Biochemist: How does a small helical protein grip a surface crowded with carboxylates, which are already well solvated by water? That is the problem at this patch of strands and loops on the bacterial transcription elongation factor GreA.

The target is: MEKIPMTPDGLARLEAELKSLKSVDRPAVIRAISEARDHGDLSENAEYHAARERQSFIEGRIKELEDVTSRAEVIDISKLSGDTVRFGATVSVLDEDSEEQTTYQIVGAHEADLKAGRISVASPIGKALIGKKVGDSIEVKAPGGSKFYEVTMVRFG

The starting minibinder is: QVISLEEVEEIHRIVRNAGLANRMFEHQYGRLKNLILSGAPDEKIRGALRRLLKSIADAVAAARARQ

Predicted structure:
């Protein structure tokens, strides 16, 4: 069984989502399906099919989260240190064209959330950052051509 | 004056003739050239020059590692 690297906070978030799906979302959609059948009007087919589509999504997500959480290998970020980017690092980068500075935490694929500043270690930018230090430049291929960044900060915790 | 356009073009020729002009170097050269042409503040030009020189040093190191 292949292990999936994950932060402690990331595992906690996935476990909380799994619990909510099982205790809240799944029962709610089962009831919505039953109610759609009981209505017996023209909109019943649309309402029923929408509820079944949501059920399929919920069950698929539950199965995915059960698999991911069972395979999680938690990496304790509080015990990491050094000046080199690796899993769990918080990294600031400067876009060398736009001069925008952005800060990310490098995390596992299943806990990535760009809006929250978490990027996957498996993403193109995550891969390019691994092994780098402050002052290093990286190249990341993108649809509009290559993007170039300078690492401006590396820290753990 | 931090560096003239003529000096940047000379650096570009030297690095290309040495076979060291990789994609990172060309990016840093282009960035520095654009800042000079647009009349950017000396501080920005100095920063871009630092990145250009680092890209050259990295290219030299990579070439030596392949020997």

Structural biologist: It has to repay the cost of displacing that water. Nothing here comes from an assay: the structures and all effects on binding are a model's predictions. Each step is compared with the parent sequence, meaning the best design so far.

Biochemist: What does H27L do, in the binder's second helix?

Structural biologist: H27 hydrogen-bonds to target E96 and rests against target F148. The predicted effect is negative. No reliable binding arrangement emerges, perhaps because leucine offers packing but no side-chain hydrogen bond.

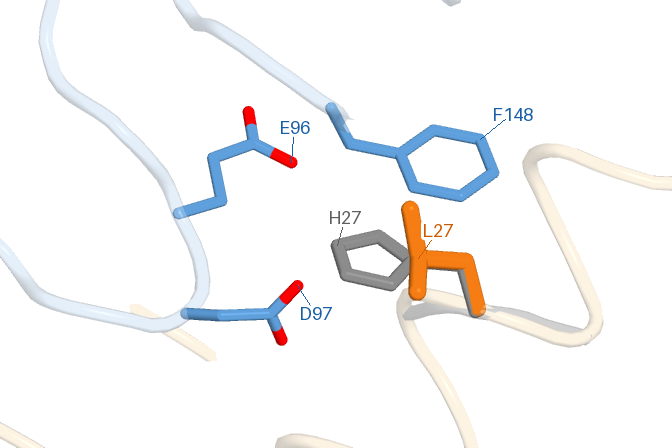
H27L overlaid on the parent pose near E96, D97 and F148, with the old side chain gray, the new one orange and target residues blue. Here and below, any dashes link polar atoms that lie close in one sampled model; the text follows the consensus of the predictions, so the two can differ.

Biochemist: And H27V+K54Y?

Structural biologist: Besides the histidine, this replaces K54 in the third helix, which forms a salt bridge with target D136. The calculation disfavors the pair and leaves the binder's placement uncertain. Losing either polar interaction could be responsible.

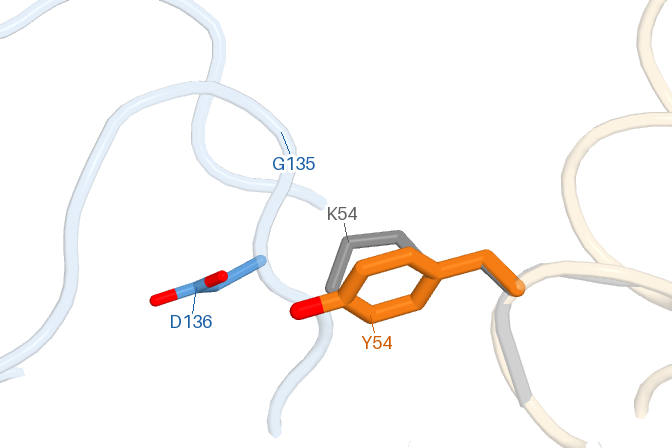
K54Y overlaid on the parent pose, beside target G135 and D136.

Biochemist: What about R51F, also in the third helix?

Structural biologist: R51 pairs with target E150. The replacement is predicted to be damaging, with no dependable complex. A phenyl ring may crowd the carboxylate without compensating its charge.

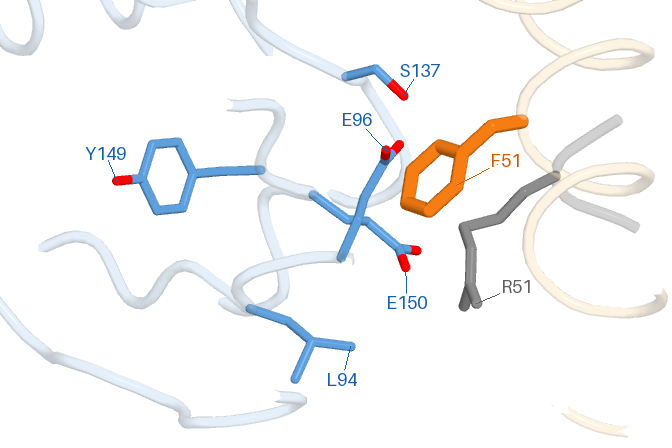
R51F among target L94, E96, S137 and E150.

Biochemist: And next door, R50M?

Structural biologist: R50 also bridges to target E150. This replacement is predicted to be tolerated, about level with the parent sequence, and is not kept. M50 has no steady partner. Binder M24 gains contact with target E139 and binder Q28 with target S137, while binder R31 loses its bridge to target E99. Possibly R51 suffices to pair with E150.

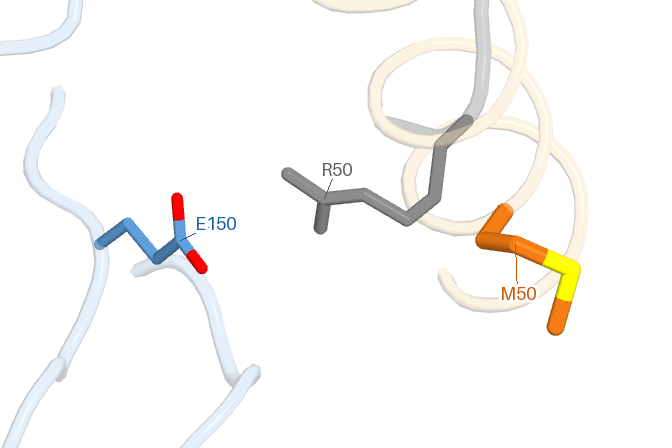
R50M beside target E150.

Biochemist: How does H27I+K54L fare?

Structural biologist: The old residues touch target E96, F148 and D136. The predicted effect is negative, and the docking is unresolved. Two hydrocarbon side chains probably leave those acids poorly partnered.

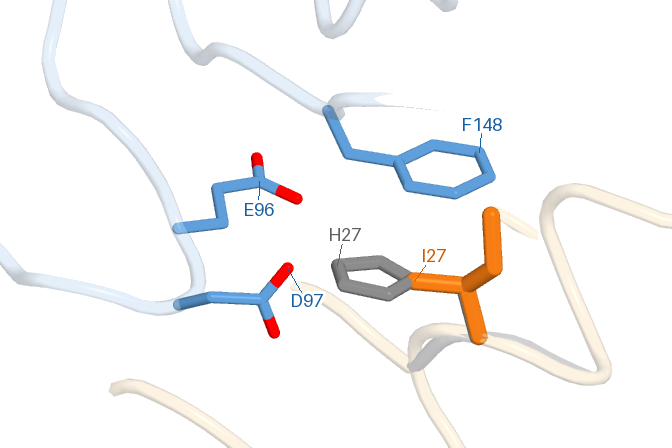
H27I superimposed on the parent pose, near target E96, D97 and F148.

Biochemist: What about polar residues there, H27N+K54H?

Structural biologist: The same histidine contacts and lysine salt bridge are at stake. This too is disfavored by the calculation, without a trustworthy geometry. Polarity alone seems insufficient: asparagine lacks the ring, and histidine is shorter than lysine and mostly neutral.

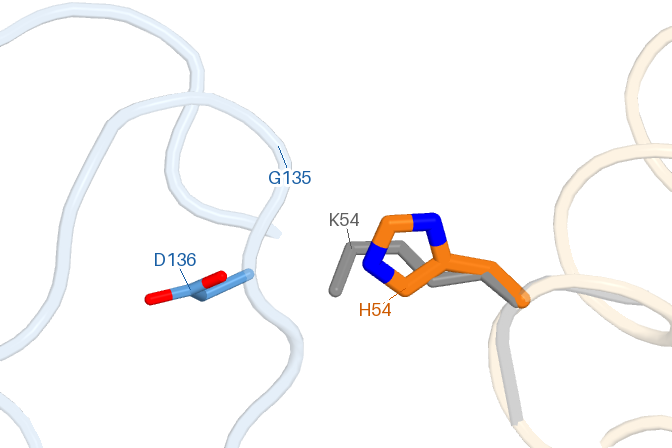
K54H superimposed on the parent pose, near target G135 and D136.

Biochemist: And R51F+K54F?

Structural biologist: These residues form salt bridges with target E150 and D136, respectively. The step is predicted to be damaging. The model cannot place the binder reliably, as with R51F alone, so the share due to K54F is unknown.

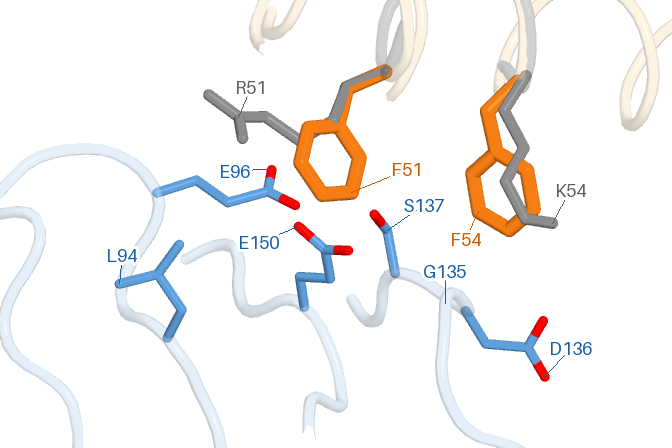
R51F+K54F overlaid on the parent pose, near target E96, D136 and E150.

Biochemist: What happens with Q28N+V60I?

Structural biologist: Q28, in the second helix, hydrogen-bonds to target E96, while V60, in the third, has no steady target contact. The calculation disfavors the combination and yields no convincing complex. The shorter amide may fall short of E96, though V60I could contribute.

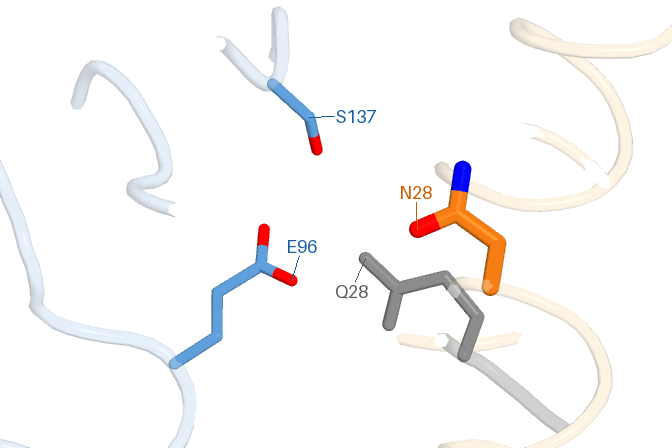
Q28N beside target E96 and S137.

Biochemist: And M24I+R51T?

Structural biologist: M24, in the second helix, lies against target S137, I138 and F148, and R51 pairs with target E150. The predicted effect is positive, making this the parent sequence. I24 keeps the same neighbors, and T51 rests against E150. Binder R23 and Q28 gain hydrogen bonds to target S146 and S137, respectively. Binder H27 trades its hydrogen bond to target E96 for packing, and binder R31 loses its bridge to target E99. The less flexible isoleucine may settle more cheaply on the patch, but this step cannot separate the replacements.

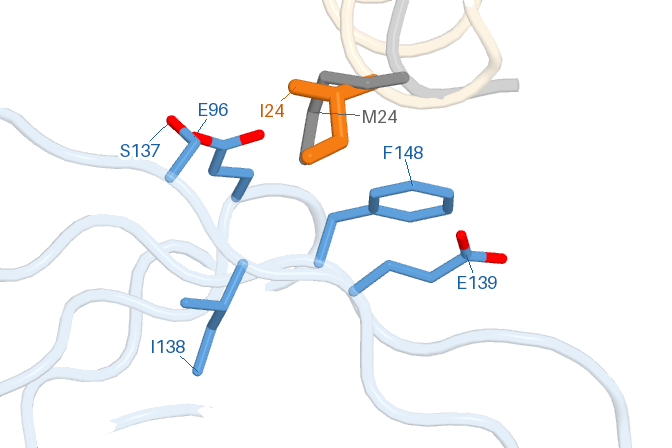
M24I against target S137, I138 and F148.

Biochemist: From there, what does R23A+I24V do?

Structural biologist: R23, in the second helix, lies along target E139, pairs with its charge and hydrogen-bonds to target S146; I24 covers the patch around target F148. The predicted effect is strongly negative. No clear binding mode remains, plausibly because both charge pairing and packing are trimmed away.

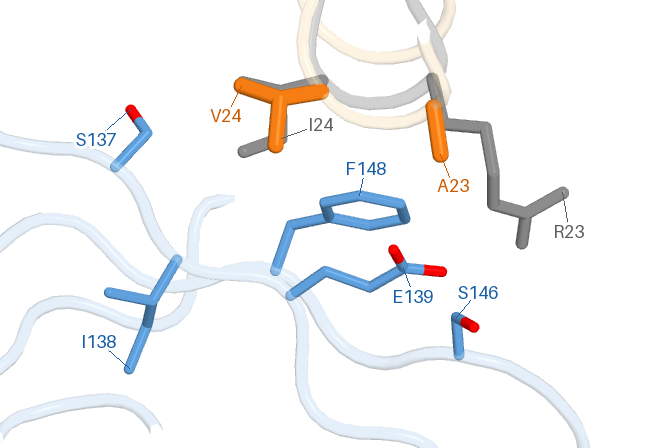
R23A+I24V near target I138, E139, S146 and F148.

Biochemist: And R23V+K54E?

Structural biologist: The old side chains bridge to target E139 and D136. The calculation strongly disfavors this step, and the binder's position is uncertain. Removing two positive charges and adding an acid probably creates repulsion from this surface.

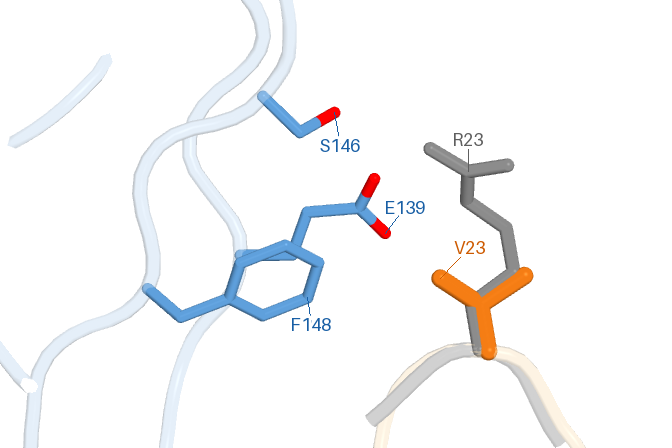
R23V overlaid on the parent pose, near target E139, S146 and F148.

Biochemist: What about R31Q+K44H?

Structural biologist: R31, in the second helix, touches target E96 and hydrogen-bonds to its backbone. K44, in the third, pairs with target E99. The step is predicted to be very damaging. There is no reliable structure to inspect, but shorter, largely neutral residues would be expected to lose both reach and attraction.

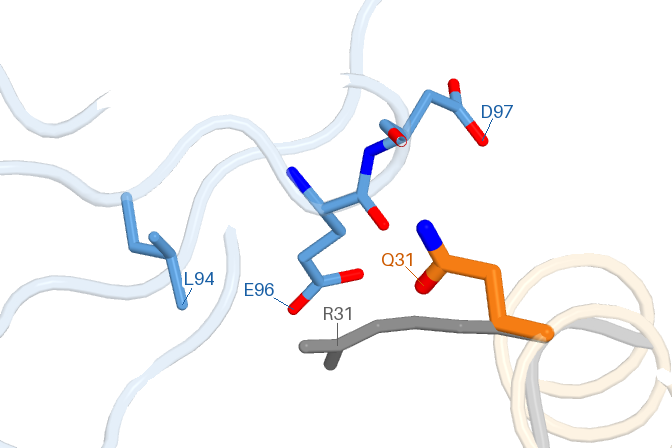
R31Q superimposed on the parent pose, near target L94, E96 and D97.

Biochemist: How about R23F+I24E?

Structural biologist: R23 holds target E139 and S146, and I24 meets target S137, I138 and F148. The predicted effect is strongly negative, with no settled docking. Burying glutamate against nonpolar groups is probably costly, and phenylalanine cannot replace the salt bridge.

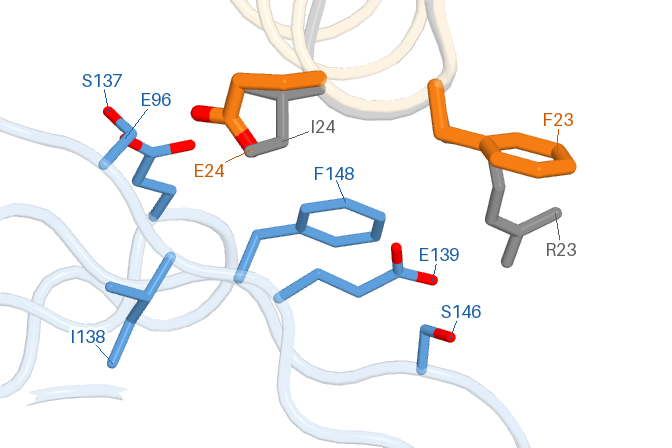
R23F+I24E overlaid on the parent pose, near target I138, E139, S146 and F148.

Biochemist: And Q28D alone?

Structural biologist: Q28 now hydrogen-bonds to target E96 and S137. The replacement is heavily disfavored by the calculation, and its contacts cannot be assigned. Aspartate is shorter, lacks the amide donor and likely repels E96. Together with the earlier asparagine variant, this suggests that reach matters.

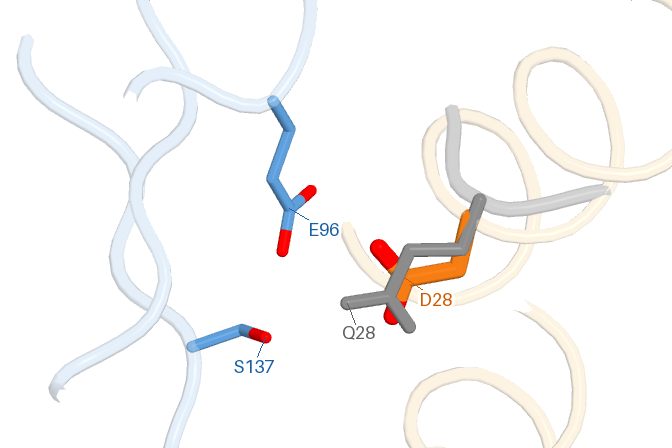
Q28D overlaid on the parent pose, beside target E96 and S137.

Biochemist: What does I24W+T51F give?

Structural biologist: I24 sits on the patch around target I138 and F148, and T51 touches target E150. The pair is predicted to be severely damaging, leaving no credible arrangement. The large rings may not fit, although phenylalanine at 51 is already disfavored alone in the starting design, so tryptophan cannot be singled out.

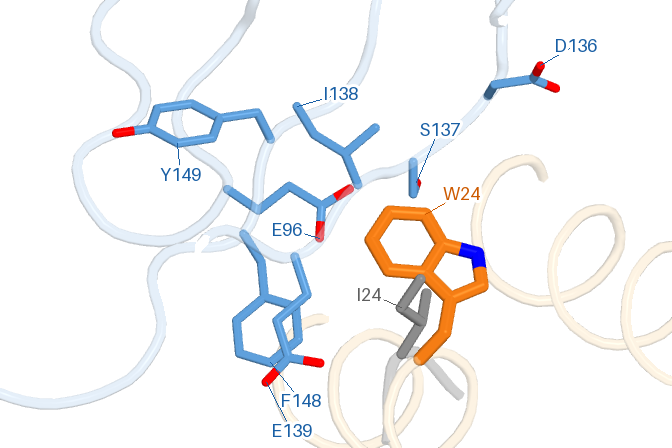
I24W superimposed on the parent pose, near target S137, I138 and F148.

Biochemist: And N34D+D58N?

Structural biologist: N34, in the second helix, has no steady target partner. D58, in the third, sits near the like charge of target D136. The calculation favors this step, which becomes the parent sequence. N58 hydrogen-bonds to D136, while D34 still has no lasting contact. Binder H27 gains a hydrogen bond to target D97 and binder R31 regains its bridge to target E99, though binder K54 loses its bridge to D136. Turning repulsion into a hydrogen bond is the likeliest explanation, but N34D may contribute.

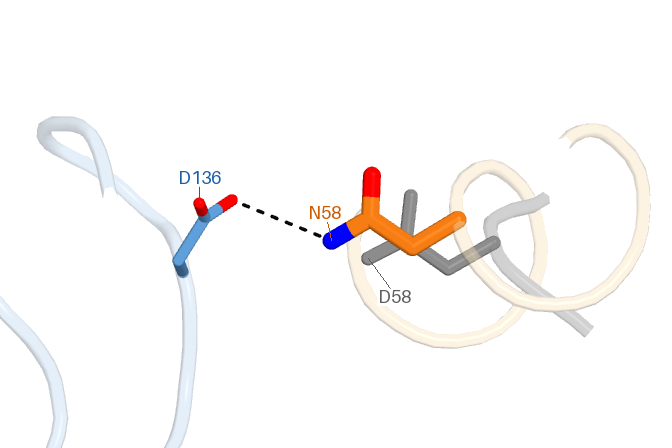
D58N beside target D136.

Biochemist: What about T51R, returning to the starting residue?

Structural biologist: In this parent sequence, T51 touches and hydrogen-bonds to target E150. The replacement is predicted to be highly advantageous and is carried forward. R51 forms a salt bridge with E150 and lies against both it and target E96. Binder Q28 also gains packing against E96, and binder R31 reaches target D97, including its backbone. Arginine's length and charge seem to suit this spot better than threonine or phenylalanine. That hints that M24I drives the earlier gain, although the backgrounds differ.

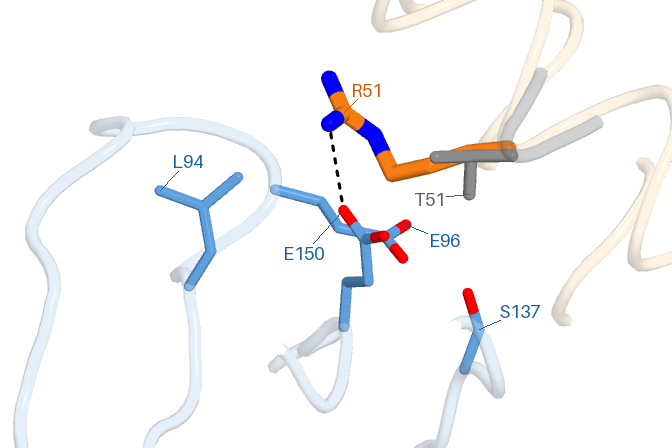
T51R among target L94, E96, S137 and E150.

Biochemist: And I24R+R51G?

Structural biologist: I24 covers target S137, I138 and F148, while R51 spans target E96 and E150. The predicted effect is strongly negative, with no well-defined complex. Arginine probably suits the partly nonpolar patch poorly, and glycine gives up the salt bridge and may loosen the helix.

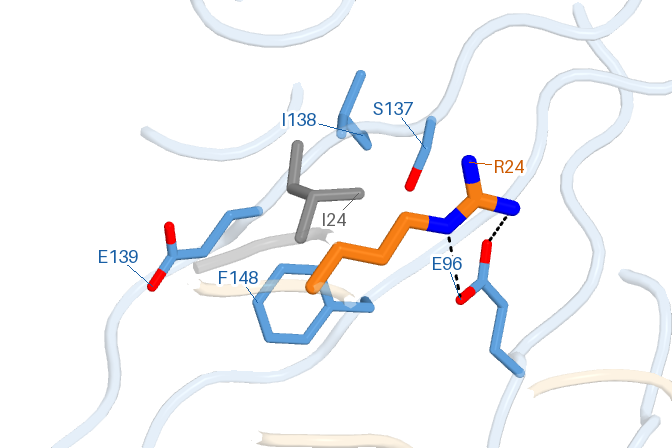
I24R near target S137, I138, E139 and F148.

Biochemist: What happens with R23L+R50H?

Structural biologist: These arginines pair with target E139 and E150, and R23 also bonds to target S146. The calculation strongly disfavors the step and cannot position the binder securely. Since R50M is tolerated in the starting design, losing R23 is the likelier cause, though histidine may carry its own cost.

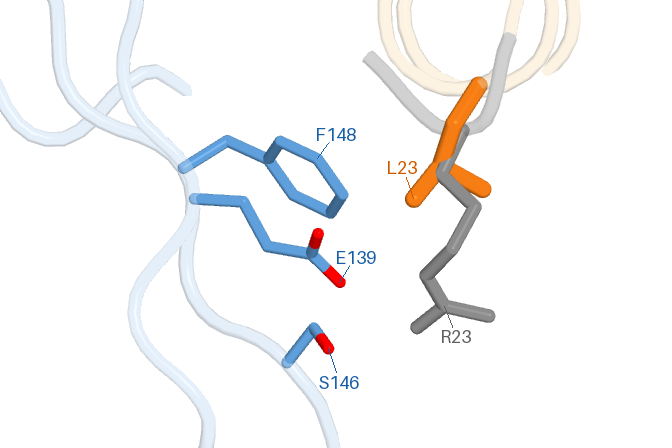
R23L near target E139, S146 and F148.

Biochemist: Which design comes out best overall?

Structural biologist: The one carrying M24I+N34D+D58N, with R51 restored. It is strongly favored over the start, and its interface is modelled with confidence.

Its sequence is: QVISLEEVEEIHRIVRNAGLANRIFEHQYGRLKDLILSGAPDEKIRGALRRLLKSIANAVAAARARQ

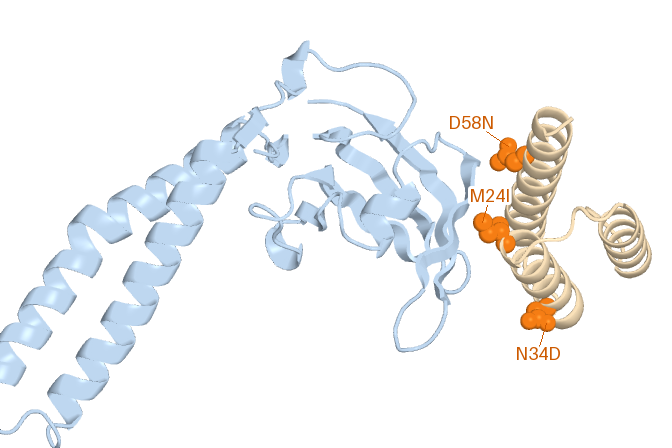
The whole final complex, with the target pale blue, the binder pale orange and side chains differing from the start as orange spheres.

Biochemist: So what does this target want from a binder?

Structural biologist: The predictions favor long, positive side chains around a compact nonpolar contact. Binder R23 pairs with target E139, binder R31 and K44 with target E99, and binder R51 with target E150, where binder R50 looks more dispensable. Isoleucine at 24 covers target S137, I138 and F148. Hydrogen bonds complete the interface: histidine at 27 reaches target D97 while resting on F148, glutamine at 28 spans target E96 and S137, and asparagine at 58 meets target D136.

The predictions disfavor acids facing this acidic surface, aliphatic residues at 27, shorter side chains at 28 and phenylalanine at 51. They also argue against removing R23 or putting charge or bulk at 24, though that evidence comes only from paired replacements.